The target is the polymerase nucleotidyl transferase domain-containing protein from Phaeodactylibacter.

Target sequence: MEHSIFETNRTALQSICEKYRVSKLFAFGSVTTARFDYDKSDLDLMVELEHMPPIQKGEYLMAIWNELEQLFGRKVDLLTDQPIQNPYFRSEVFSTRQLIFDGQRKEVSC

Starting minibinder: PDPHMIRLERIFEENAGEPIPAYIADLRNLLNDVKREKRELPDGEANAERKRTLQIIIFLIELIITILEEMLQ

Modelled complex:
């Protein structure tokens, strides 16, 4: 089994998530399928942060987004925990998403 | 300026004097439209700058909604 880009970058990913108090990080969309183009595809991620004041949350989301792009060497589309209004997109996200980091266990999952 | 930013300003102007839930409703509609535009753009370098701009706008709108929601709570 080939290592995923998440396992390849396990230590750095865990450090970023702990630094910015991520409670959960998910991957969804093409990275969860055989269609993912490791050279060209954007990376679709969804992040949940621990509770914090809104300005700090905004600062952390911007920092996470930039550091994840640097870590993976590609563009990242980052969803947050705001509700997804479009029901078809919501269903796609929740049916394909895979847990990558769990802040309760401080663990990267591949 | 970006059309989504113009619409954001109009939401605050047009809801002047309205309760917080009216602002949040309009902001969520805008957020959905921005997210839809970003999702519809193909992967690749040709769309990277637009996707970056849209991601920043999304973070801004979500921050504003979070602040307004905490004011209700």
């Amino acid at each position: 089994m080939e290592h995923s880009i998440f396992e390849t970058n396990r230590t750095a990913l865990q450090s970023i998530c702990e630094k910015y108090r991520v409670s959960k990080l998910f991957a969804f969309g093409s990275v969860t399928t055989a269609r993912f183009d490791y050279d060209k595809s954007d990376l679709d991620l969804m992040v949940e942060l621990e509770h914090m004041p809104p300005i700090q949350k905004g600062e952390y989301l911007m920092a996470i987004w930039n550091e994840l792009e640097q870590l993976f060497g590609r563009k990242v589309d980052l969803l947050t925990d705001q509700p997804i209004q479009n029901p078809y997109f919501r269903s796609e996200v929740f049916s394909t998403r895979q847990l990558i980091f769990d802040g309760q266990r401080k663990e990267v999952s591949c | 300026p970006d059309p989504h930013m113009i619409r954001l300003e109009r939401i605050f102007e047009e809801n002047a004097g309205e309760p917080i839930p009216a602002y949040i409703a309009d902001l969520r509609n805008l957020l959905n439209d921005v997210k839809r535009e970003k999702r519809e753009l193909p992967d690749g370098e040709a769309n990277a700058e637009r996707k970056r701009t849209l991601q920043i706008i999304i973070f801004l709108i979500e921050l504003i909604i979070t602040i307004l929601e905490e004011m209700l709570q």

Every structure and binding effect described here was computed rather than measured.

## Design 1: Glu62

Glutamine in place of the binder's Glu62 made predicted binding far weaker than that of the starting design, the initial baseline. Like glutamate, the new helix 3 side chain hydrogen-bonded to target Thr80 and lay against Gln82. Elsewhere, binder Arg28 lost a hydrogen bond to target Gln82, while binder Asn32 gained one to target Gln85. That exchange hardly explains the drop, so the negative charge itself may matter.

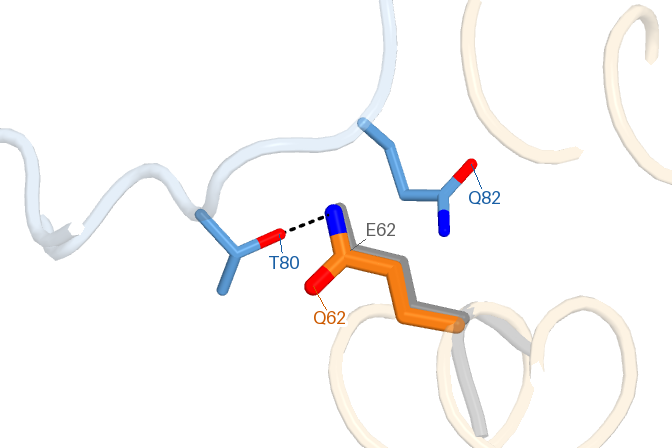
Glutamine (orange) in place of Glu62 (gray), with target Thr80 and Gln82 (blue). Here and below, any dashes link polar atoms that lie close in one sampled model; a bond that most other predictions lack is treated as absent in the text.

## Design 2: Phe59

With methionine in place of Phe59, the binder came out behind in the prediction. From helix 3, the ring had covered a hydrophobic patch of target Leu61, Met62, Trp65 and Leu78. Methionine missed Leu78 and, among other shifts, binder Leu63 lost touch with target Ile55. A slim, flexible chain probably fills this patch less well.

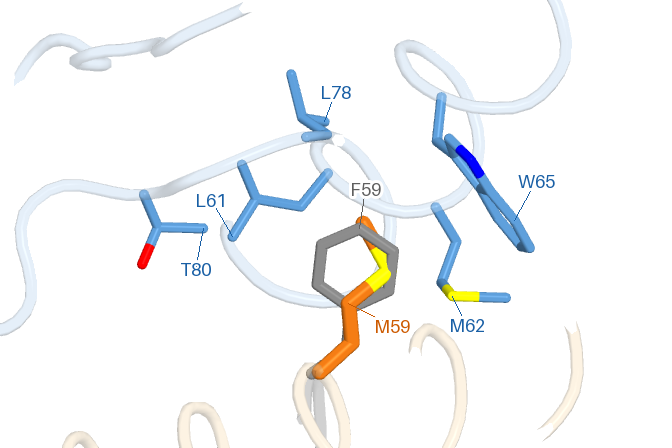
Methionine in place of Phe59, with target Leu61, Met62, Trp65 and Leu78.

## Design 3: Lys35

Arginine in place of Lys35, on binder helix 2, raised predicted affinity and became part of the baseline. Lysine had only grazed target Gln82 and Pro83; arginine hydrogen-bonded to the backbone of both and rested on Leu79. Its broad guanidinium group seems better suited to bridging the loop's carbonyls. Binder Asn32 also gained a backbone hydrogen bond at target Asn86, while binder Ala48 left target Lys75.

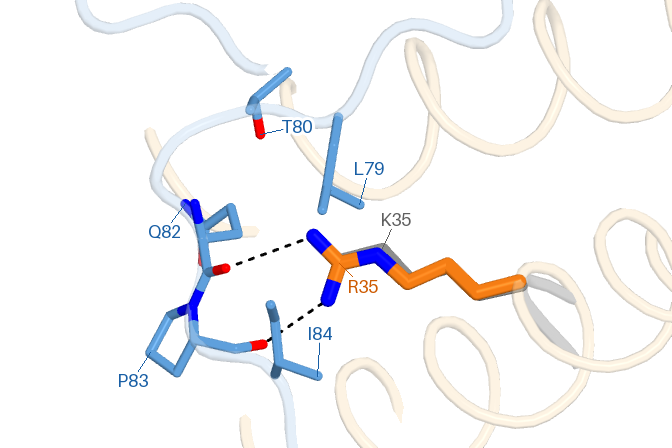
Arginine in place of Lys35, with target Leu79, Gln82 and Pro83.

## Design 4: Gln55

Leucine in place of Gln55, on helix 3, was expected to give a much weaker binder. Glutamine had sat against target Trp65 and Leu78 and hydrogen-bonded to the Leu78 backbone. Leucine kept only Trp65, and binder Phe59 lost target Leu61. A hydrocarbon side chain cannot satisfy a strand's polar backbone, which likely accounts for part of the cost.

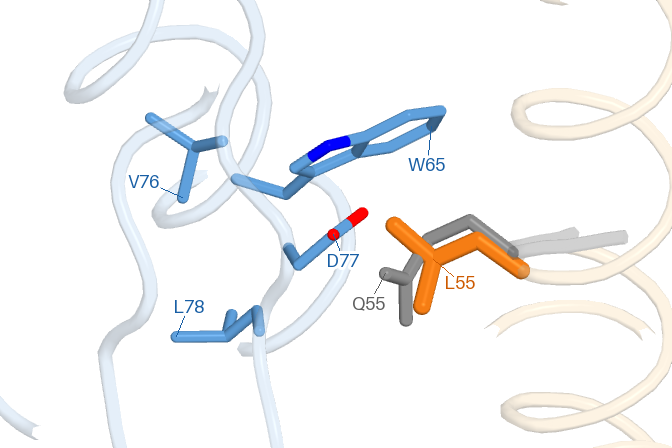
Leucine in place of Gln55, with target Trp65 and Leu78.

## Design 5: Gln55

Tryptophan in place of the binder's Gln55 fell far behind in the prediction. It kept the hydrogen bond to target Leu78 and added contact with Met62, so that bond alone was not enough. Binder Ile56 and Phe59 both lost target Trp65, and binder Arg35 lost its bond to target Gln82. The bulky indole apparently crowded its neighbours.

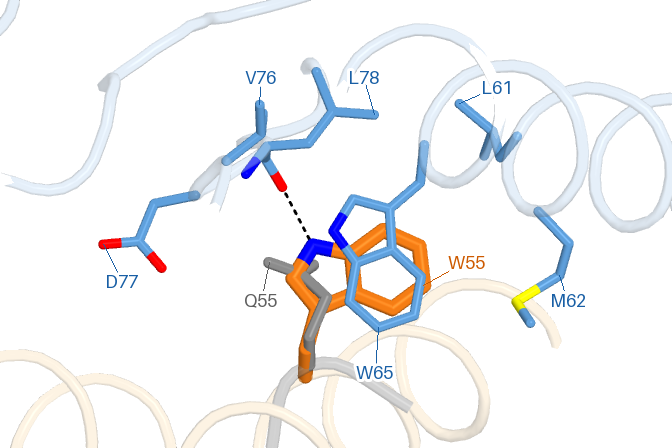
Tryptophan in place of Gln55, with target Met62, Trp65 and Leu78.

## Design 6: Phe59

Methionine in place of Phe59, now in the binder carrying Arg35, again lowered predicted affinity. This time it reached the same target residues as the ring, Leu78 included, so a missing partner cannot explain both results. Phenylalanine's flat, rigid surface may simply fit more closely.

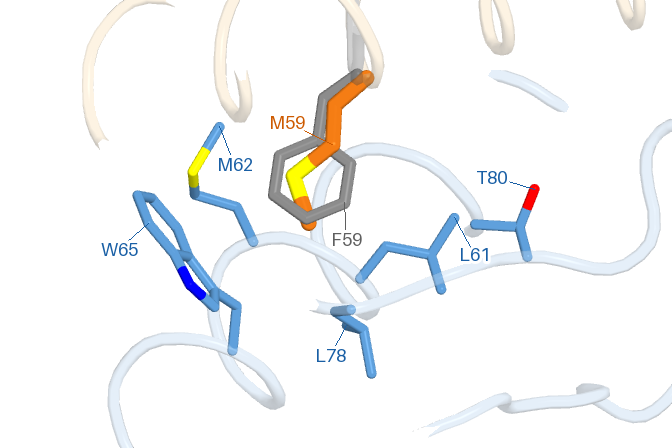
Methionine in place of Phe59, with target Leu61, Met62, Trp65 and Leu78.

## Design 7: Asp43

Threonine in place of Asp43, in the loop between binder helices 2 and 3, weakened predicted binding. Aspartate had nestled against target Ser41 and Asp42, hydrogen-bonding to the latter's backbone, whereas threonine only brushed Lys40 and Asp42. That fit appears to have been worth more than the repulsion between the neighbouring acids cost.

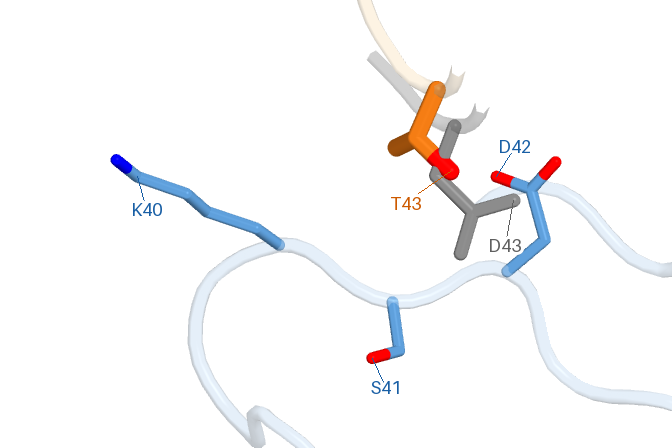
Threonine in place of Asp43, with target Lys40, Ser41 and Asp42.

## Design 8: Ile67

Proline in place of the binder's Ile67 was expected to reduce affinity. Both residues touched target Pro54, but binder Glu70, a turn further along helix 3, lost its own contact there, and new contacts elsewhere did not compensate. Proline lacks the backbone NH that a helix relies on and may have distorted this end.

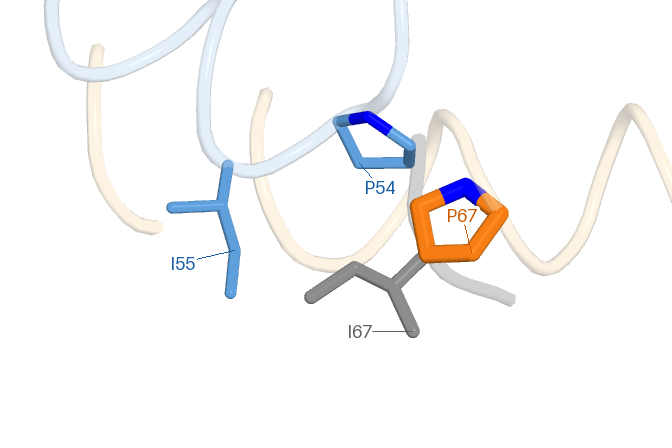
Proline in place of Ile67, with target Pro54 and Ile55.

## Design 9: Arg52

Threonine in place of Arg52, on binder helix 3, came out ahead in the prediction and was carried forward. It kept the contact with target Trp65 and added a hydrogen bond to Lys75. Binder Ala48 returned to that lysine, though binder Asn32 lost its bond to target Asn86. A small hydroxyl side chain is plausibly a better neighbour for lysine than another long cation.

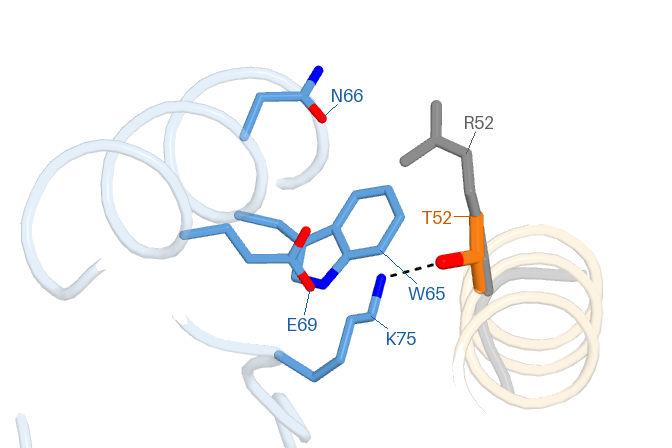
Threonine in place of Arg52, with target Trp65 and Lys75.

## Design 10: Glu62

With lysine in place of the binder's Glu62, predicted affinity was far lower. Glutamate had engaged target Thr80 and Gln82, but the mutant could not be placed reliably on the target, so its contacts are unknown. Together with the glutamine result, this suggests a need for negative charge here.

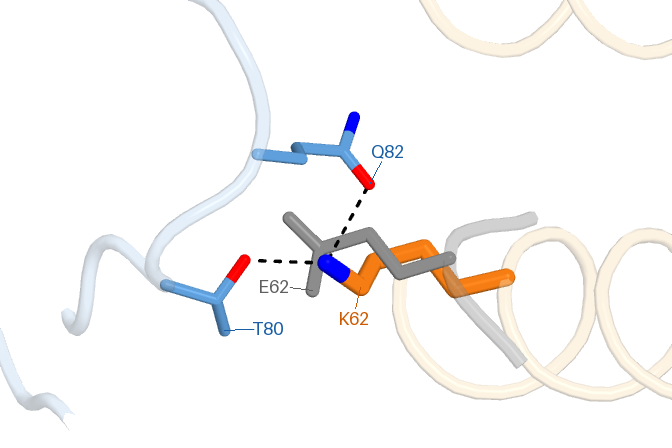
Lysine in place of Glu62, with target Thr80 and Gln82.

## Design 11: Leu63

Arginine in place of Leu63, on binder helix 3, left predicted binding weaker. Leucine had spanned target Pro54 and Ile55, and arginine retained only Ile55. This nonpolar stretch of target helix probably offers little to a charged group.

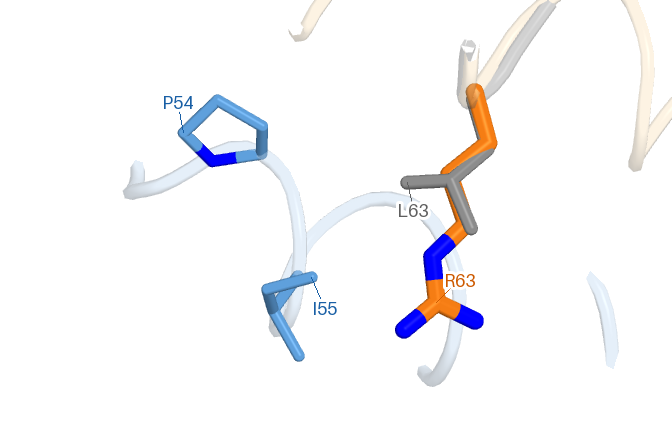
Arginine in place of Leu63, with target Pro54 and Ile55.

## Design 12: Asp43

Lysine in place of the binder's Asp43 trailed the baseline in the prediction. Although opposite in charge to target Asp42, it scarcely reached that residue and gave up both the backbone hydrogen bond and the Ser41 contact. Binder Ala48 also slipped off target Lys75. As with threonine, losing aspartate's fit to the loop seems to have outweighed any electrostatic relief.

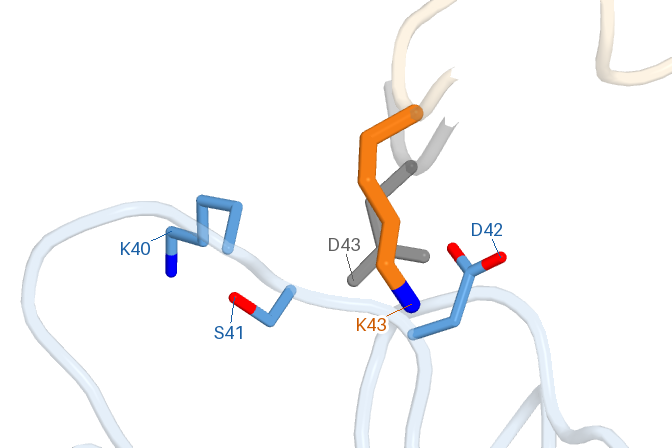
Lysine in place of Asp43, with target Lys40, Ser41 and Asp42.

## Design 13: Arg39

Tryptophan in place of Arg39, on binder helix 2, left predicted affinity about the same, and the mutation was not kept. Arginine had leaned on target Phe89; tryptophan did too, while also reaching Phe28 and Glu92. Either flat group can lie against an aromatic ring, but the contacts do not explain why the wider footprint earned nothing.

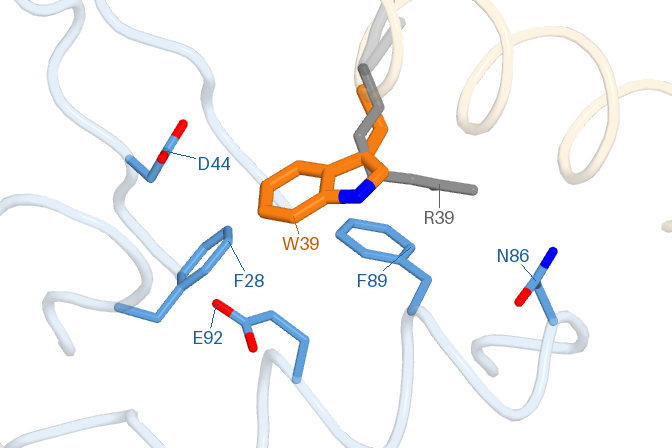
Tryptophan in place of Arg39, with target Phe28, Phe89 and Glu92.

## Design 14: Thr66

Aspartate in place of Thr66, on binder helix 3, was expected to enhance affinity and joined the baseline. In the preceding baseline, threonine had touched only target Pro54. Aspartate held that contact, formed a salt bridge with target Lys57 and hydrogen-bonded to Gln82. The likely advantage is a carboxylate that can serve both a cation and an amide.

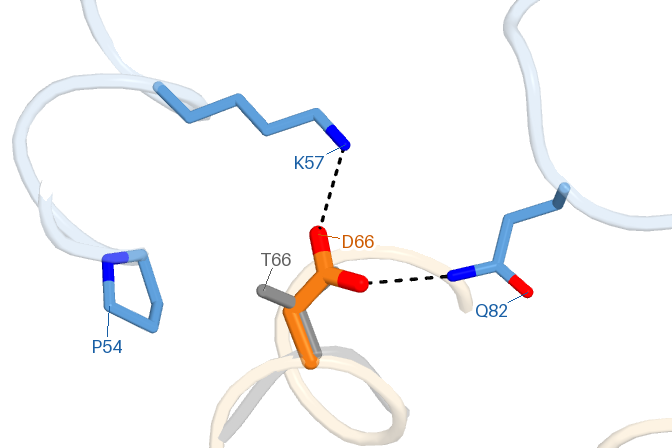
Aspartate in place of Thr66, with target Pro54, Lys57 and Gln82.

## Design 15: Leu63

Phenylalanine in place of the binder's Leu63 came out roughly level in the prediction, so leucine stayed. Both covered target Pro54 and Ile55. Set beside the arginine result, this suggests that hydrophobic character matters more here than exact shape.

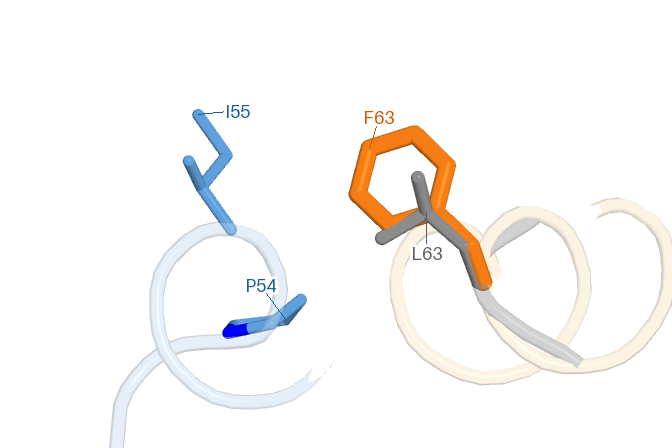
Phenylalanine in place of Leu63, with target Pro54 and Ile55.

## Design 16: Arg39

Glutamate in place of the binder's Arg39 sharply lowered predicted affinity. It lost target Phe89 and found no lasting partner. Unlike arginine or tryptophan, a shorter acid presumably has neither the reach nor the chemistry to settle on that ring.

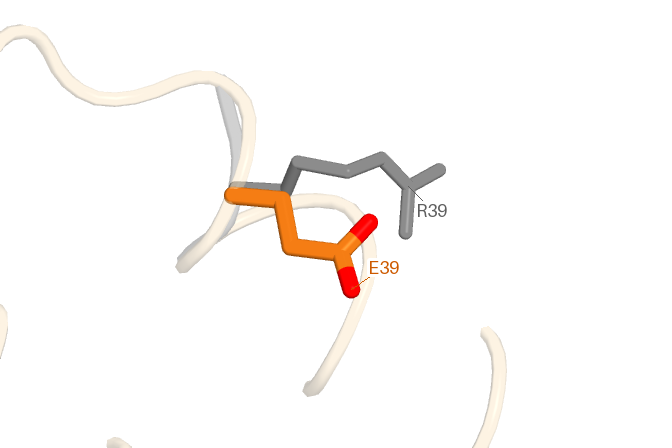
Glutamate in place of Arg39, with the old binder laid onto the new pose and no target residue near enough to draw.

## Design 17: Gln55

Leucine in place of Gln55, now in the binder carrying Thr52 and Asp66 as well, again made predicted binding much weaker. It touched target Trp65 but lost both the packing and the backbone hydrogen bond at Leu78. No other contacts changed this time, which points more directly to the loss at Leu78.

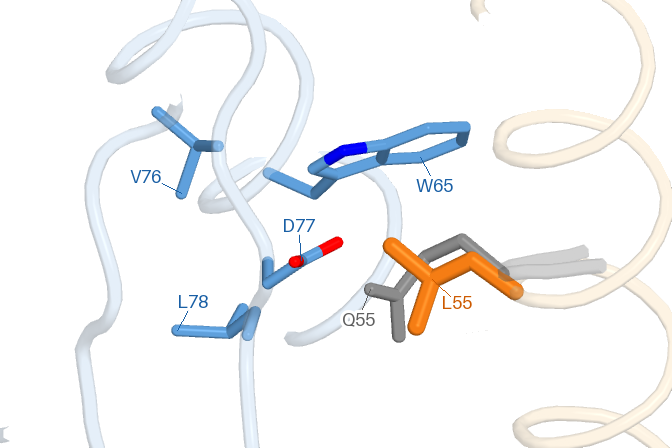
Leucine in place of Gln55, with target Trp65 and Leu78.

## The best design and what the predictions favor

The best design carried arginine in place of Lys35, threonine in place of Arg52 and aspartate in place of Thr66. Its predicted binding was far stronger than that of the start, and its interface was modelled with confidence.

Final minibinder: PDPHMIRLERIFEENAGEPIPAYIADLRNLLNDVRREKRELPDGEANAERKTTLQIIIFLIELIIDILEEMLQ

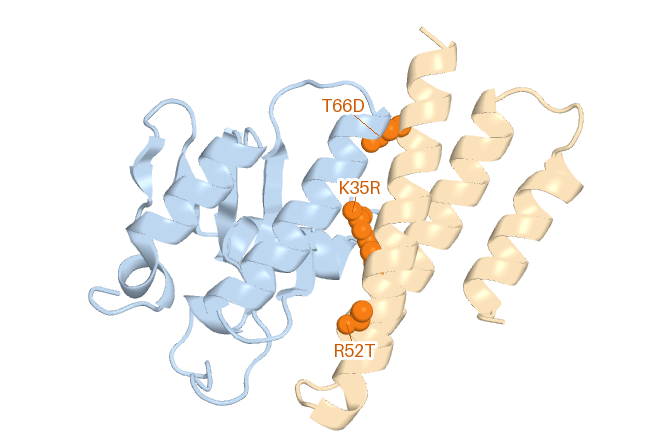
The final complex, with the target pale blue, the binder pale orange and the side chains that differ from the start as orange spheres.

The predictions favor a binder whose helix 3 combines hydrophobic cover with well-placed polar groups. Phenylalanine at 59 suits the patch around target Trp65, and leucine or phenylalanine at 63 suits target Pro54 and Ile55. Glutamine at 55 reaches the target's Leu78 backbone without crowding, and threonine at 52 pairs with target Lys75. Acids are favored at 62, beside target Thr80, and at 66, beside target Lys57.

On helix 2 and the following loop, the predictions favor arginine at 35 for the target's Gln82 and Pro83 backbone, arginine or tryptophan at 39 for target Phe89, and aspartate at 43 for the target's Asp42 backbone, despite the like charge.

They weigh most heavily against neutralizing or reversing the charge at binder position 62, leucine or tryptophan at 55, and glutamate at 39. Methionine at 59, threonine or lysine at 43, arginine at 63 and proline at 67 carry smaller but clear predicted costs.